# Fitting a minibinder to a PemK/MazF toxin

The starting design is a 93-residue minibinder that meets its target, a type II toxin-antitoxin PemK/MazF family toxin from Hyphomicrobiales, with two helices and the loops leading into them.

Target sequence: MVTSNATPNSWDVIIVPFPYSERLAEKRRPALVVSGDKLHQDGFVWIVMITGAGKPPRNGDLIIGDLASTGLPGASMVRTSKLATVEPDRILRRTGNLASGERANVSKAIQDFLAAG

Starting binder: GSKEMKEKLLEFSRKTVKKIAAGDFPIDWVEVIDKLKKYLKKMSKEDAEEALEVVQEMIKEVKENKKNKYWQFILLFLLAVESHIEHAVKEKQ

Binder residues 25–28 run alongside the target strand K82–T85. Helix 2 rests against target F113, and helix 4 stretches from target D42, past W46, to A116. All structures, and all verdicts on whether binding rises, falls or holds, come from computation rather than measurement.

## The rim and the strand-pairing loop

Binder G23 makes a backbone hydrogen bond to target S21. After G23A, is the binder predicted to bind more or less avidly? More avidly, it seems. A23 only grazes S21, so contacts do not explain the gain; alanine may steady the loop. This design becomes the current lead.

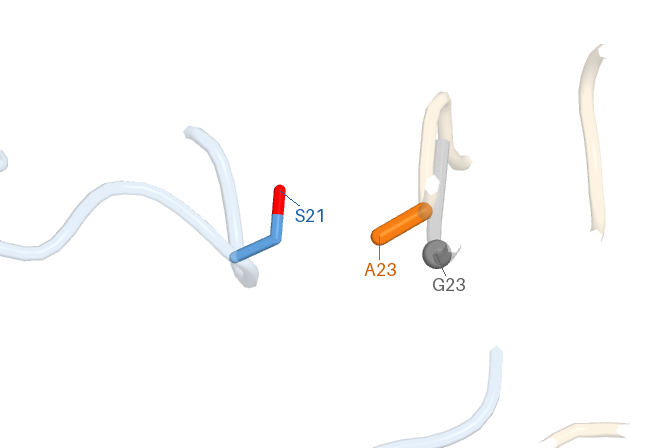
G23A beside target S21, with the old side chain gray, the new one orange and target residues blue. Dashes in these pictures mark polar contacts in a single prediction; only those that persist from model to model count as bonds in the text.

Binder Q72 touches target L39 and hydrogen-bonds to D42. Would Q72R be expected to raise or lower binding relative to the current lead? Lower it sharply, most likely. No reliable pose emerges, leaving the cause unclear, and the mutation is set aside.

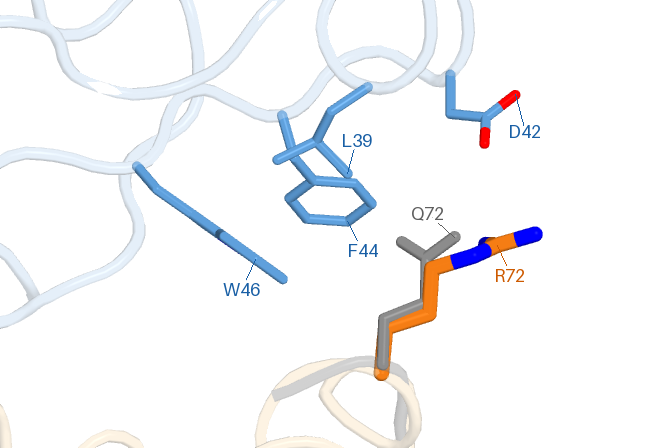
Q72R overlaid on the earlier pose, near target L39, D42 and W46.

Binder F25 lies against target A84 and T85, while D28 forms salt bridges with target R58 and K82. Would the F25L, D28T design bind less well than the current lead? Yes, far less well in the prediction, with no dependable pose. Losing the ring, the negative charge or both could be responsible.

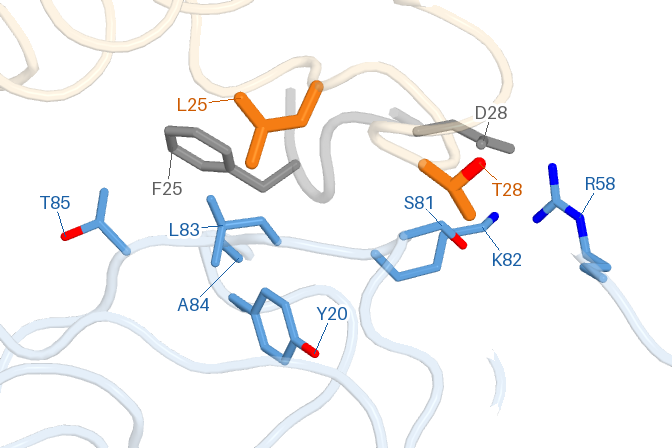
F25L and D28T overlaid on the earlier pose, near target R58, K82, A84 and T85.

Binder I27 pairs its backbone with target L83, and H84 touches target A116. Do I27M and H84I make predicted binding more or less avid? Much less, it seems. The binder cannot be placed with confidence, and neither mutation can be singled out.

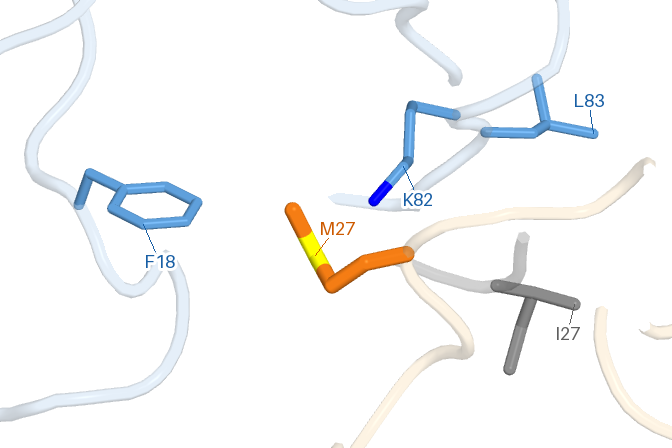
I27M overlaid on the earlier pose, near target F18, K82 and L83.

Binder A23 grazes target S21, and S83 hydrogen-bonds to the backbone of target A116. Should A23S with S83G raise or lower computed binding? Lower it greatly, most likely. S23 has no lasting contact, G83 merely brushes A116, and binder P26 leaves target K82. Glycine removes a hydroxyl and may also loosen helix 4.

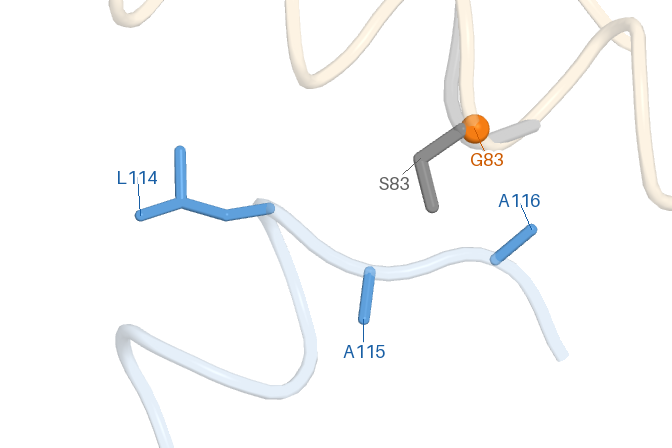
S83G near target L114, A115 and A116.

## The helices and their flanking loops

Binder W29 pairs its backbone with target S81 and nestles against L83, F113 and L114; binder Q72 still meets target L39 and D42. Would the W29L, Q72R design bind less well than the current lead? No, it is predicted to bind better, and it becomes the current lead. L29 keeps all of tryptophan's contacts, and R72 forms a salt bridge with D42. Since Q72R alone fared badly, leucine may let the binder settle in a way that suits arginine.

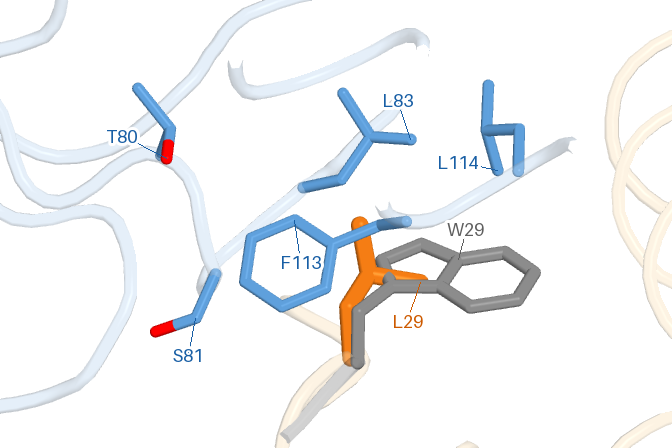
W29L among target S81, L83, F113 and L114.

Binder R72 now pairs with target D42, and L76 touches target W46 and L114. After R72Y and L76V, is modelled binding more or less avid? Less avid, it seems. Y72 trades the salt bridge for contact with L39 and W46, while the shorter V76 no longer reaches L114. Either loss could matter.

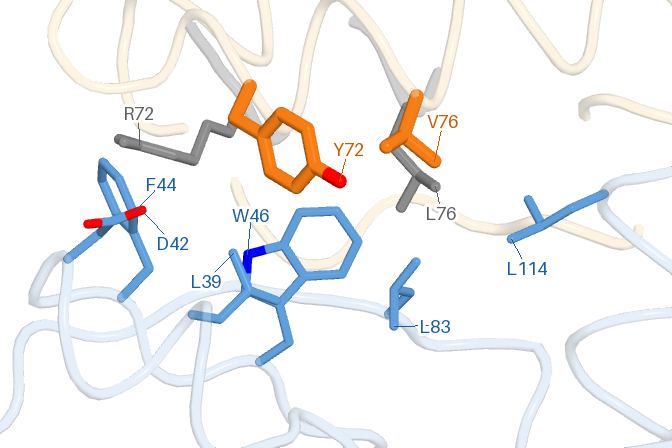
R72Y and L76V near target L39, D42, W46 and L114.

Binder F25 contacts target Y20, A84 and T85, and V30 contacts target R58, N59, S81 and F113. Would F25V with V30G be expected to raise or lower binding? Lower it steeply, most likely. V25 holds no stable contact and G30 just skims S81 and F113. New contacts from binder P26 and K69 apparently cannot replace the lost bulk.

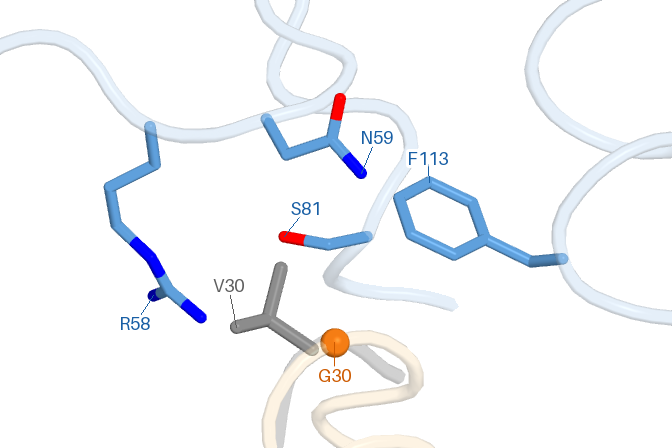
V30G near target R58, N59, S81 and F113.

Binder I27 meets target L83 through both backbone pairing and packing. Would the I27Q design bind less well than the current lead? Yes, the prediction is far worse, with no trustworthy pose. Glutamine could offer the same backbone bond, so isoleucine's branched, nonpolar side chain probably matters, perhaps by holding the loop extended.

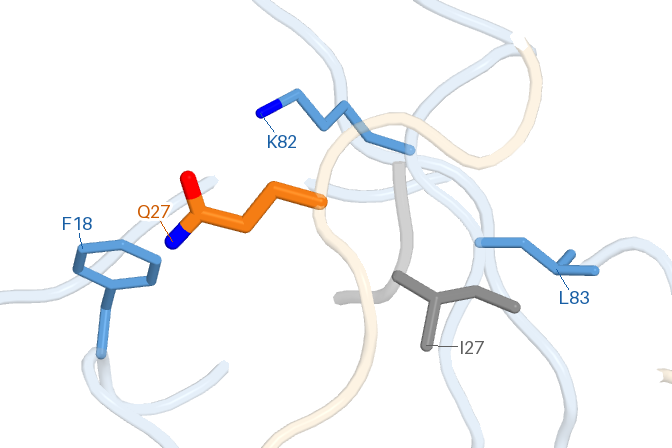
I27Q overlaid on the earlier pose, near target F18, K82 and L83.

Binder P26 sits against target M49, K82 and L83, and V30 against target R58, N59, S81 and F113. With P26I and V30T, is predicted binding more or less avid? Less avid, it seems. I26 reaches more target residues, including F18 and Y20, but binder F25 slips off target A84 and T85, and T30 makes only glancing contact. Threonine's polarity may suit this spot poorly.

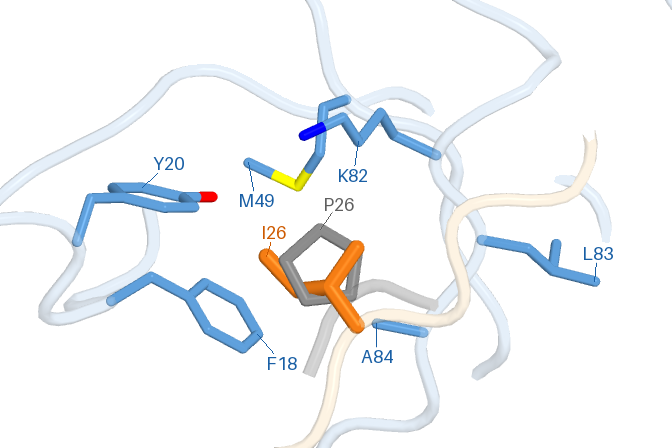
P26I among target F18, Y20, M49, K82 and A84.

At the same two positions, would P26V with V30L be expected to raise or lower binding? Neither; it would likely stay about the same, so the current lead stands. V26 touches target P19, K82 and A84, and L30 keeps valine's partners. Binder F25 again loses its contacts, which suggests that better packing at position 30 separates this design from the previous one.

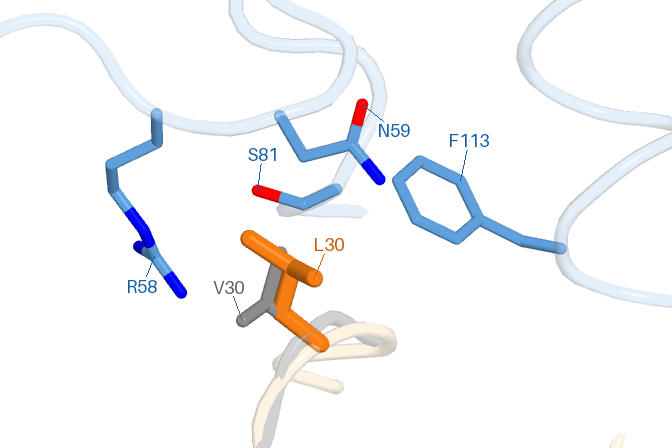
V30L near target R58, N59, S81 and F113.

Binder D28 bridges target R58 and K82, and A80 touches target L114. Would the D28R, A80S design bind less well than the current lead? Yes, much less well by prediction, and its pose is uncertain. Arginine would face two positive charges, though serine's polarity beside L114 may also contribute.

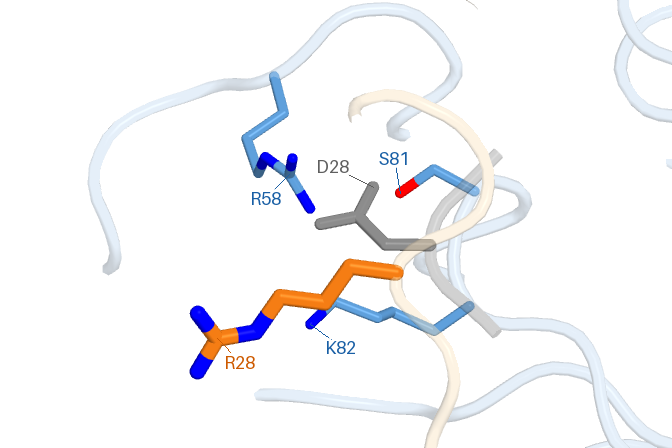
D28R overlaid on the earlier pose, near target R58, S81 and K82.

Binder H84 rests on target A116. After H84F, is computed binding more or less avid? Less avid, it seems. F84 touches both A115 and A116, so lost contact is not the explanation. This spot by the target's tail may prefer a more polar ring.

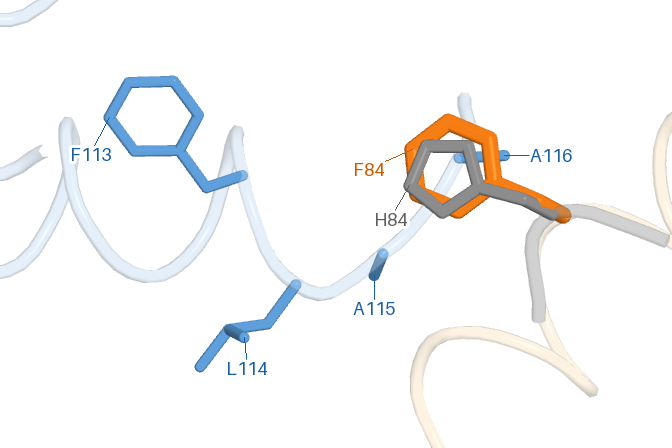
H84F near target F113, L114, A115 and A116.

Binder V30 and I33 both lean on target F113, with V30 also reaching R58, N59 and S81. Would V30L with I33V be expected to raise or lower binding? Raise it, most likely, and this design becomes the current lead. L30 keeps all those partners but S81, and V33 still touches F113. Enlarging one side chain while trimming its neighbor may improve the fit, though neither is tested alone.

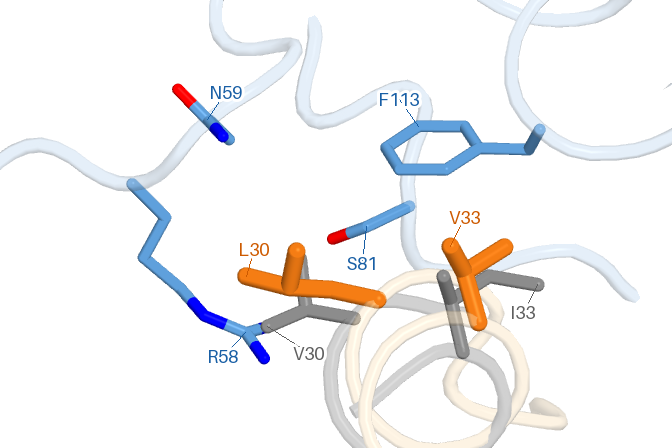
V30L and I33V near target R58, N59, S81 and F113.

## The aromatic patch and its surroundings

Binder F25 covers target A84 and T85, and L76 meets target W46 and L114. Would the F25Y, L76F design bind less well than the current lead? Yes, it is predicted to bind far less well. Y25 leaves T85 for target V86 and a hydrogen bond to R90, F76 adds target L83, and binder L29 loses L114. The larger side chains may crowd the core.

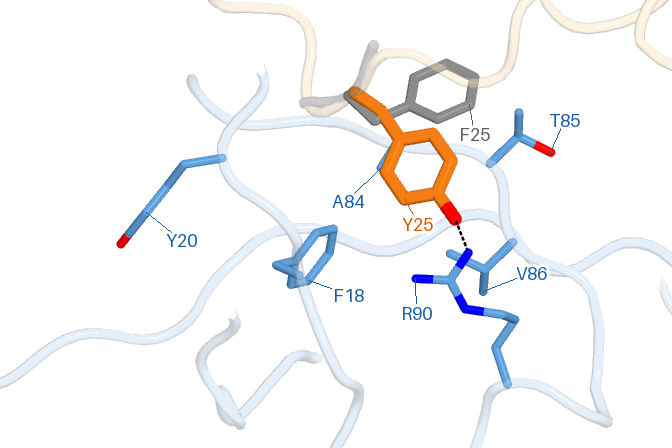
F25Y near target A84, T85, V86 and R90.

Binder A22 brushes target S21, while Y70 lies against target F44, T85 and E87 and hydrogen-bonds to E87. Do A22E and Y70A make modelled binding more or less avid? Much less, it seems. E22 finds no regular partner and A70 scarcely reaches F44. Binder F25 and P26 also lose contacts. The missing tyrosine is a plausible cause, but it is not isolated.

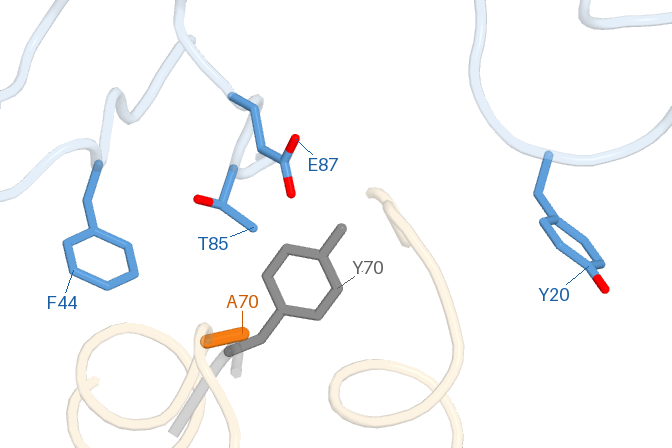
Y70A near target F44, T85 and E87.

Binder L29 sits among target S81, L83, F113 and L114, and L30 touches target R58, N59 and F113. Would L29Q with L30I be expected to raise or lower binding? Lower it markedly, most likely, with no convincing pose. Glutamine brings a polar amide into an oily pocket, although isoleucine's different branching could share the blame.

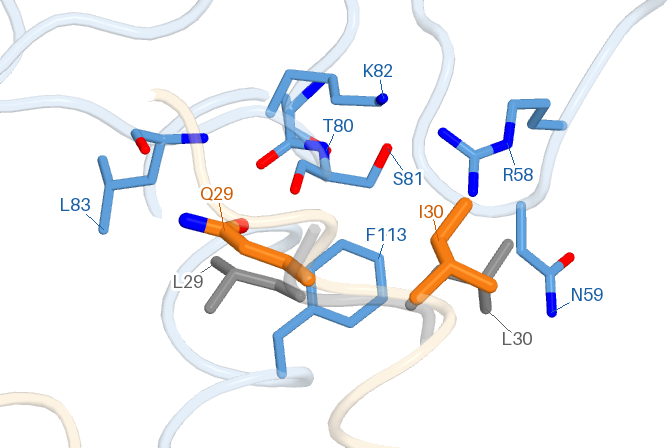
L29Q and L30I overlaid on the earlier pose, near target R58, S81, L83 and F113.

## What this target favors

The best design carries G23A, W29L, V30L, I33V and Q72R. It has a confidently modelled interface and is predicted to bind far better than the start.

Best binder: GSKEMKEKLLEFSRKTVKKIAAADFPIDLLEVVDKLKKYLKKMSKEDAEEALEVVQEMIKEVKENKKNKYWRFILLFLLAVESHIEHAVKEKQ

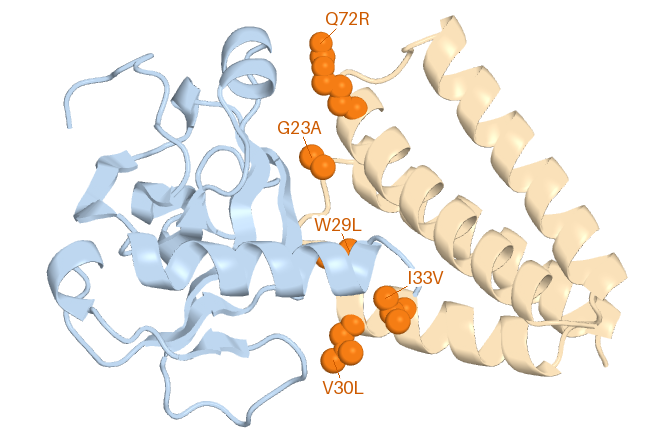
The whole complex, with the target pale blue, the binder pale orange and the side chains that differ from the start as orange spheres.

The predictions favor a binder that pairs its backbone with target L83 and S81 through I27 and L29, and covers target F113 and L114 with moderately sized nonpolar side chains: leucine at binder positions 29, 30 and 76, and valine at 33. The aromatic rings of binder F25, Y70 and F73 cover the target patch formed by F44, W46, A84 and T85, although F73 is never varied.

Around that core, the favored design matches charges, with binder D28 facing target R58 and K82, binder K69 facing target E87, and binder R72 facing target D42, the last favored only alongside L29. It also keeps alanine at binder position 23, and binder S83 and H84 beside target A116.

The predictions argue against glutamine at binder position 27 and phenylalanine at 84. Less directly, since these mutations come in pairs, they discourage polar residues at 29 and 30, removing the charge at 28, shrinking 25 or 70, and resizing 76. Touching more target residues does not by itself improve predicted binding.